# A two-helix minibinder on the strands of a BIG2 domain

A phenylalanine projects from one strand of the target, a BIG2 domain-containing protein from a Gemmatimonadota bacterium, and both helices of a 66-residue minibinder rest against it. Every structure and outcome here comes from prediction rather than experiment.

Target: MRRLSAAALLFTAACFGSLSSDPSPSGPILPEGPTTATPPPPAAPTLGPIRTLTVSAPGTLMIGGNAQVAVTARDAEGRVVPISRGQYDVFASPASVATLSDGLLLTGVSAGFVTIQAYMRDGSATTSKPVRIAP

Starting binder: DEEERRRKRRMLRRFRRDWQRNQREMRAMAAAAAAAGGDPDLEALLDRTRRLNYRDFEAFLRPFLR

Predicted structure:
């Protein structure tokens, strides 16, 4: 047993000497609770306007198969911008090849190709994704 | 009114650009499926799909034309 058994596993020790030794500079502080006269951590970057949408769906789906579809919005820097279902529309065309439920469940109906179209109702972005429905 | 018309025109351009990109991707998917020993009807399925897509797309665009 060393006096410093921490090193024993360690990894923990992790550098214990270094990771725990925060006193070096009065550098940035990890906020775990309020501290007096301590500068706050840097603010997170503000999200910008939506610039792109992405439809998540499989490239191929079998007849009778199901897949959950999702729509993701991003700003000009690629950061994810949270969106709610009322802010965008999604539909699949043609419905004879595959259907898309209000909950965005895609169902293969017949062999062919279907386009899933998504757009922000405010017009800020649009995208689409083709899906093959295979027998 | 004028701002709304400009907004609609920008949306329309975005829809049309994305439509063209999507159609190119769909043709590439069909070509890949054919190369992998695809169903003999793939070209007919693609043509039918594109006609139906275009009809639905025109209907979708209608509120933005004006």
């Amino acid at each position: 047993m060393r006096r410093l058994s921490a090193a024993a596993l360690l990894f923990t020790a992790a550098c214990f000497g270094s990771l725990s030794s925060d006193p070096s500079p009065s550098g940035p502080i990890l906020p775990e609770g309020p501290t007096t006269a301590t500068p706050p951590p840097p603010a997170a970057p503000t999200l910008g306007p939506i610039r792109t949408l992405t439809v998540s769906a499989p490239g191929t789906l079998m007849i009778g198969g199901n897949a959950q579809v999702a729509v993701t919005a991003r700003d000009a820097e690629g950061r994810v911008v949270p969106i709610s279902r009322g802010q965008y529309d999604v539909f699949a065309s043609p419905a004879s090849v595959a259907t898309l439920s209000d909950g965005l469940l895609l169902t293969g109906v017949s062999a062919g190709f279907v386009t899933i179209q998504a757009y922000m109702r405010d017009g800020s972005a649009t995208t689409s994704k083709p899906v093959r429905i295979a027998p | 009114d004028e701002e709304e018309r400009r907004r609609k025109r920008r949306m329309l351009r975005r829809f049309r650009r994305d439509w063209q990109r999507n159609q190119r991707e769909m043709r590439a998917m069909a070509a890949a499926a054919a190369a992998a020993g695809g169903d003999p009807d793939l070209e007919a399925l693609l043509d039918r799909t594109r006609r139906l897509n275009y009809r639905d797309f025109e209907a979708f665009l209608r509120p933005f034309l004006r």

That phenylalanine is Phe113. Binder helix 1 runs from the target's Arg121–Ala125 loop past Thr126 and Ser128 to Arg132, while helix 2 returns across Phe113 and Ser93 to Phe91 and Tyr119. Below, residues numbered above 90 are the target's, and all others are the binder's. Each candidate is built on and compared with the template, the best design so far, which changes only when a candidate is favored.

## Helix 1 beside Tyr119 and Thr126

R7M+F15I+L46I+L52H is disfavored by the calculation. Met7 cannot make arginine's hydrogen bond to the Arg121 backbone, and Ile15 trades Tyr119 for Gln117. Ile46 still meets Phe113, and His52 adds a backbone hydrogen bond to Ser93. The losses on helix 1 may outweigh that gain.

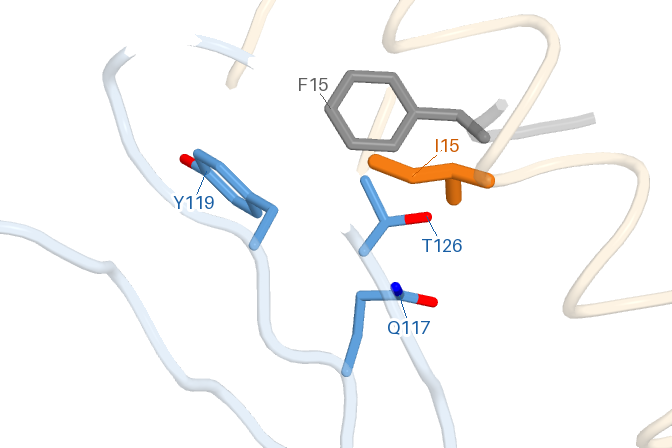
F15I beside target Gln117, Tyr119 and Thr126, with the old side chain gray, the new one orange and target residues blue. These views use one predicted model apiece and draw its polar contacts as dashes; the discussion ignores those that don't recur across predictions.

The calculation strongly disfavors D18N+L45F+L46I, and cannot place this binder reliably. In the template, Asp18 hydrogen-bonds to Ser128, while the two leucines cover Ala111 through Phe113. Either losing the charge or reshaping that nonpolar cover could be responsible.

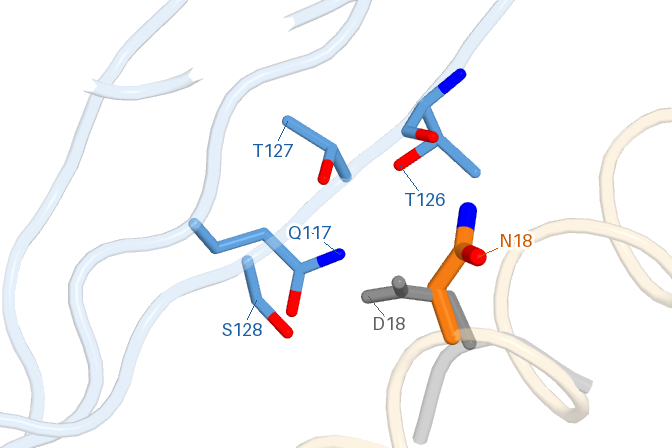
D18N, laid onto the template's pose, near target Thr126, Thr127 and Ser128.

R14Q+L42I+R55Q+F60W is disfavored. The shorter Gln14 lacks arginine's hydrogen bond to the Gly123 backbone and only grazes the loop. Trp60 keeps Phe91 but exchanges Tyr119 for Ser93. These seem likelier causes than Ile42, which stays on Phe113, or position 55, which has no lasting contact either way.

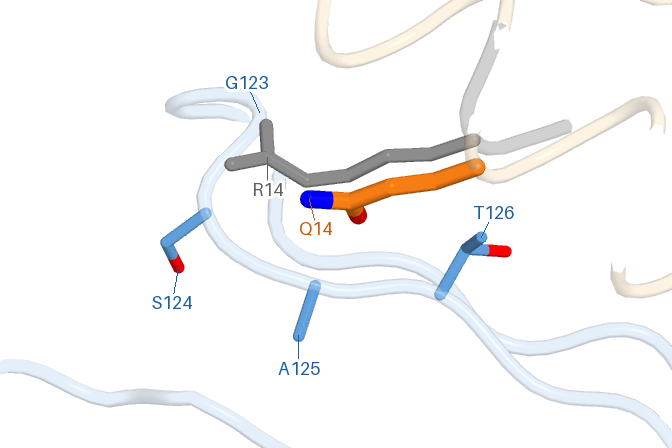
R14Q beside target Gly123 through Thr126.

M11I+F15L+T49S is favored and becomes the template. Ile11 adds Tyr119 to the Gly123 contact that methionine made. Leu15 retains Tyr119 and Thr126 and gains Gln117, through packing and a backbone hydrogen bond. Ser49 preserves threonine's contacts with Phe113. Compact aliphatic side chains may fit better around the tyrosine ring, though no substitution is tested alone.

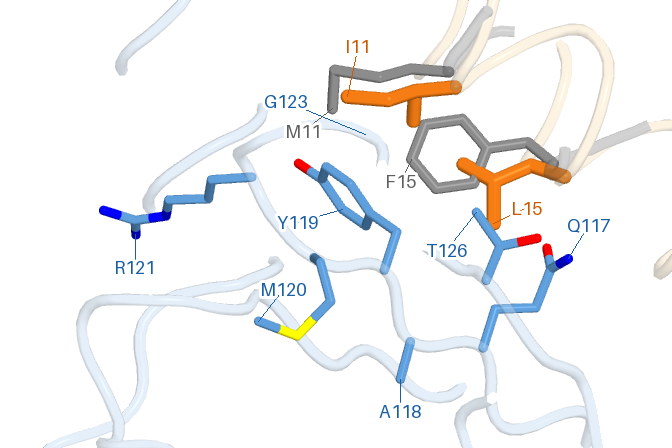
F15L and M11I around target Gln117, Tyr119 and Gly123, with the old binder laid onto the new pose.

## The middle of helix 1, over Ser128 and Pro130

D18S+N22D+F64Y comes out strongly disfavored. Asp18 hydrogen-bonds to Thr126 and the Thr127 backbone in this template, whereas the shorter serine merely brushes Ser128. Asp22 keeps the bond to Ser128 but loses those to Thr115 and the Lys129 backbone, plausibly because a carboxylate lacks asparagine's donor group. On helix 2, Tyr64 lets go of Tyr119.

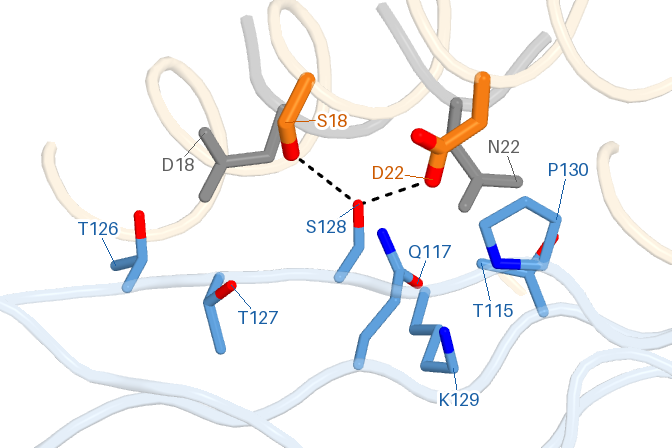
N22D and D18S opposite target Thr115 and Thr126 through Pro130.

With N22Y+E25I, the design is heavily disfavored, and no dependable bound arrangement emerges. The template's Asn22 sits among Thr115, Ser128 and Pro130, with Glu25 also against the proline. A tyrosine ring may be too large for that space, but there are no new contacts to check this against.

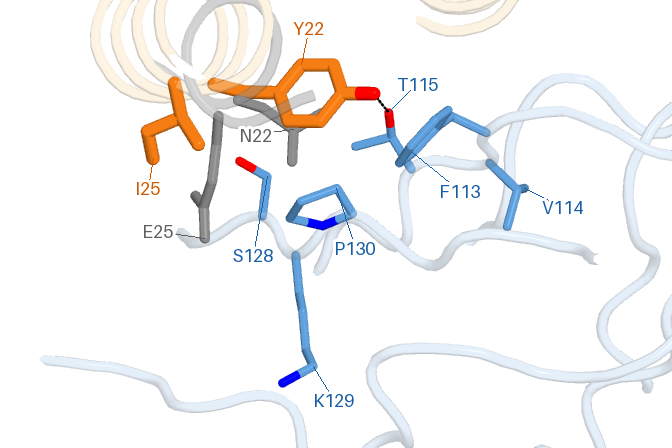
N22Y and E25I near target Thr115, Ser128 and Pro130.

The calculation is essentially indifferent to E3A+N22A, so the template stays. Position 3 has no stable contact before or after. Ala22 rests on Ser128 and gives up all of asparagine's hydrogen bonds. They appear dispensable, although a new bond from Asn53 to the Ser93 backbone may compensate.

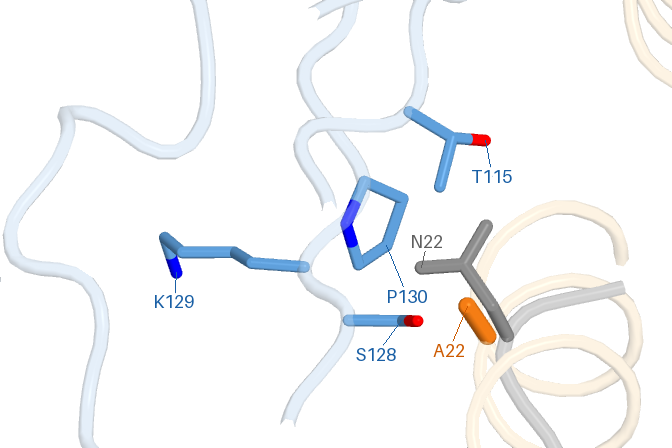
N22A among target Thr115, Ser128, Lys129 and Pro130.

## Around Phe113 and Ser93

A33E+L42F is disfavored by a wide margin. Glu33, like alanine, hardly reaches Arg132, so the opposite charges form no salt bridge. Phe42 keeps Phe113 and adds Arg132, but Met29 loses Val131 and Asn22 loses its bond to Lys129. The larger ring may nudge helix 1 out of place.

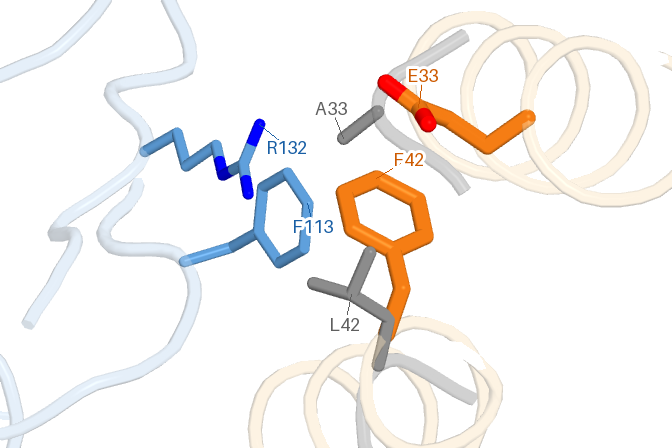
L42F and A33E beside target Phe113 and Arg132.

The calculation sharply disfavors A30K+S49T+L52F+F60H. Lys30 loses alanine's contact with Phe113, and Phe52 loses leucine's with Pro94. Thr49 picks up Pro94 and His60 adds Phe91, yet Arg7 and Asn22 shed hydrogen bonds. A long, charged lysine probably suits the spot beside Phe113 less well than a methyl group does.

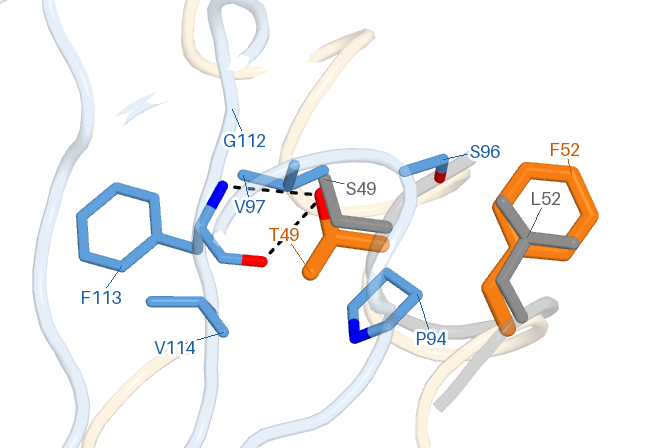
S49T and L52F near target Pro94 and Phe113.

W19L+N53Q is favored, and both substitutions carry forward. Where tryptophan only skimmed Gln117, Leu19 packs against it and Thr115. Asn53 bonded to Ser93, whereas glutamine, one methylene longer, bonds to Thr115 and the backbones of Ser93 and Phe113. The smaller leucine and the longer amide may both improve the fit across these strands.

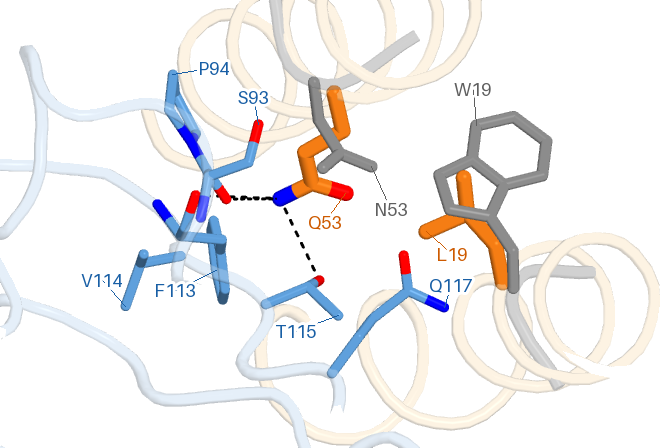
N53Q and W19L over target Ser93, Phe113, Thr115 and Gln117.

## Along the sheet, from the Gly123 loop to Arg132

I11K+A33V is strongly disfavored. Lys11 keeps Gly123 but leaves Tyr119, and nearby Arg7 loses its hold on Arg121 and Asp122. Val33 touches Arg132 just as alanine does in this template, so the loss of nonpolar packing at position 11 is the likelier explanation.

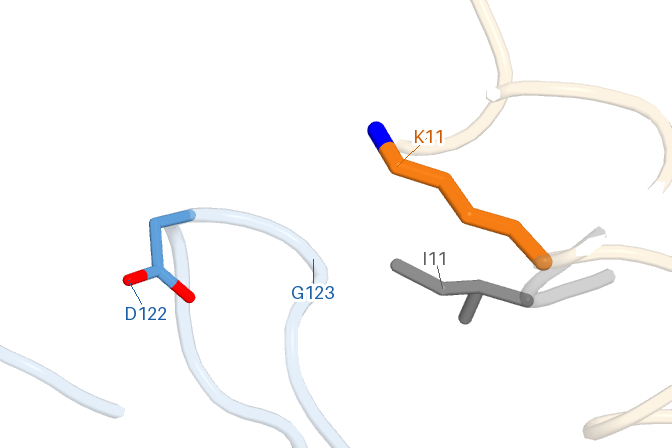
I11K near target Asp122 and Gly123, with the old binder laid onto the new pose.

The calculation favors R7M+N22A+L42I+L61A, making it the new template. Met7 and Ala22 surrender hydrogen bonds while staying against Asp122 and Pro130, respectively. Ile42 keeps Phe113, and position 61 remains off the interface. The unchanged Phe60 gains Phe91 and Tyr119, which may help, but the substituted residues' own contacts do not explain the improvement.

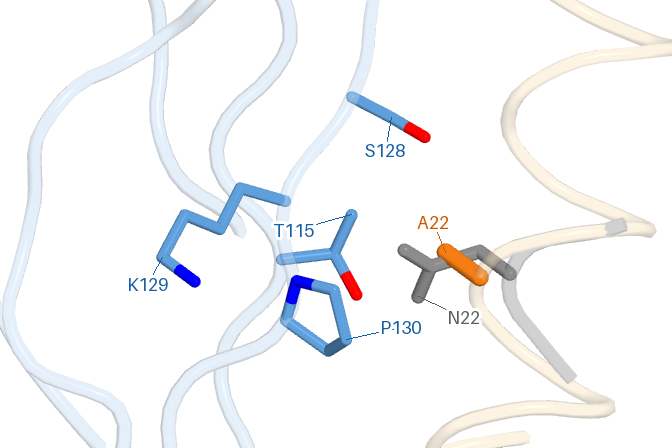
N22A facing target Thr115, Ser128 and Pro130.

I11S+D18H+A30T+F60E proves heavily disfavored. Glu60 abandons Phe91 and Tyr119, an aromatic patch that probably offers little to a carboxylate. Ser11 loses Gly123, Thr30 scarcely meets Phe113, and His18 keeps most of aspartate's contacts but not the bond to the Thr127 backbone. The damage may be shared among them.

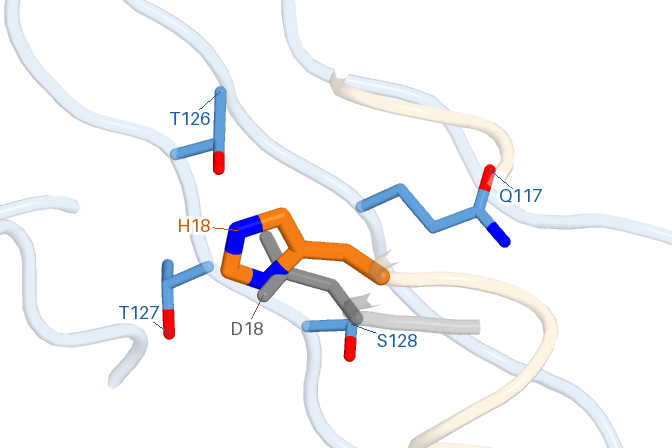
D18H beside target Gln117, Thr126, Thr127 and Ser128.

L15H+D39V+I42V+L52N is strongly disfavored, leaving the binder's placement uncertain. The template's Leu15 lies on Gln117, Tyr119 and Thr126, Ile42 on Phe113 and Leu52 on Pro94, while Asp39, in the binder's loop, is peripheral. Making both leucines polar and shortening the isoleucine could weaken packing along both helices.

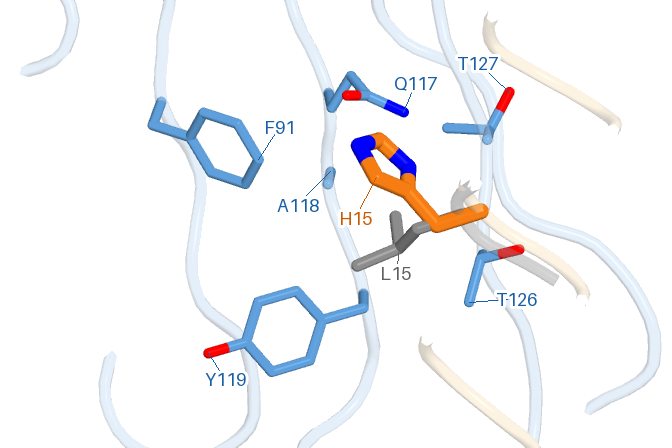
L15H, laid onto the template's pose, near target Gln117, Tyr119 and Thr126.

## The end of helix 1 and the Ala111 edge

The calculation disfavors M26Y+A30G+D39N+L52M by a large margin. Tyr26 keeps methionine's packing and adds hydrogen bonds to Val114 and Thr115. However, Gly30 loses Phe113, and Met29 comes away from Phe113, Pro130 and Val131. Met52 stays on Pro94, and Asn39 sheds only marginal contacts. The new bonds apparently cannot repay the lost packing, and glycine may also loosen the helix.

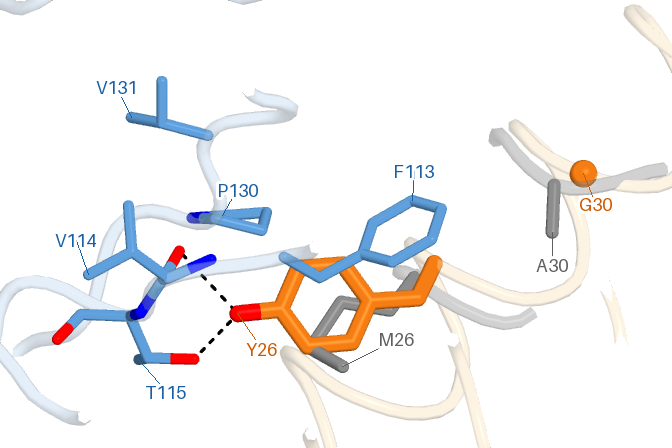
M26Y and A30G near target Phe113, Val114, Thr115 and Pro130.

R14N+M29E+A30K+L45Y is disfavored. Asn14 keeps Thr126 but no longer bonds to Gly123. Glu29 forfeits methionine's whole patch, and Lys30 again leaves Phe113, suggesting that charge fits poorly on this largely nonpolar surface. Tyr45 adds Gly112 to leucine's contact with Ala111, seemingly too little to compensate.

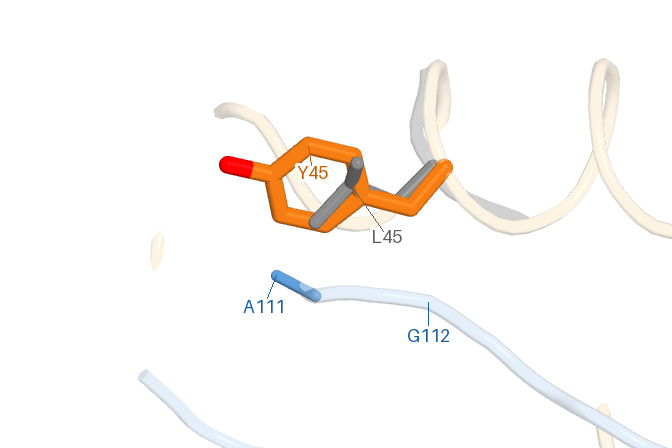
L45Y beside target Ala111 and Gly112.

## The interface as a whole

The best design is the template carrying R7M+M11I+F15L+W19L+N22A+L42I+T49S+N53Q+L61A. The calculation strongly favors it over the start and models its interface with confidence.

Final binder: DEEERRMKRRILRRLRRDLQRAQREMRAMAAAAAAAGGDPDIEALLDRSRRLQYRDFEAFARPFLR

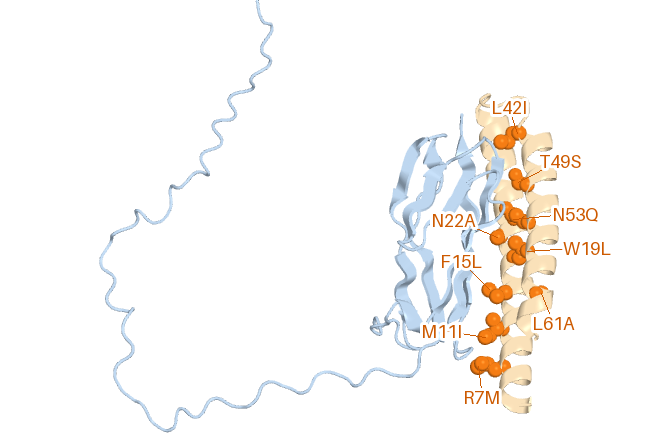
The final complex, with the target pale blue, the binder pale orange and side chains that differ from the start as orange spheres.

The predictions favor a binder that covers two nonpolar patches. Around target Phe113 and Pro130, they prefer flexible methionines at binder positions 26 and 29, a small alanine at 30, and leucine or isoleucine at 42, supported by Leu45 and Leu46. Around target Tyr119 and Phe91, they prefer aliphatic Ile11 and Leu15 with aromatic Phe60 and Phe64.

Between and beside these patches, the favored polar residues have the reach to bond with the target's backbone: Arg14 to Gly123, Asp18 to Thr127, Ser49 to Phe113, and Gln53 to Ser93 and Phe113. Leu19 and Leu52 supply packing nearby, and alanine suffices at 22.

Disfavored candidates put charge or polarity onto the nonpolar patches, replace Arg14, Asp18 or Ala30, or bring aromatic bulk to 22, 26 or 42. Because substitutions always come in groups, these preferences are inferences, but together they suggest preserving close packing before seeking extra hydrogen bonds.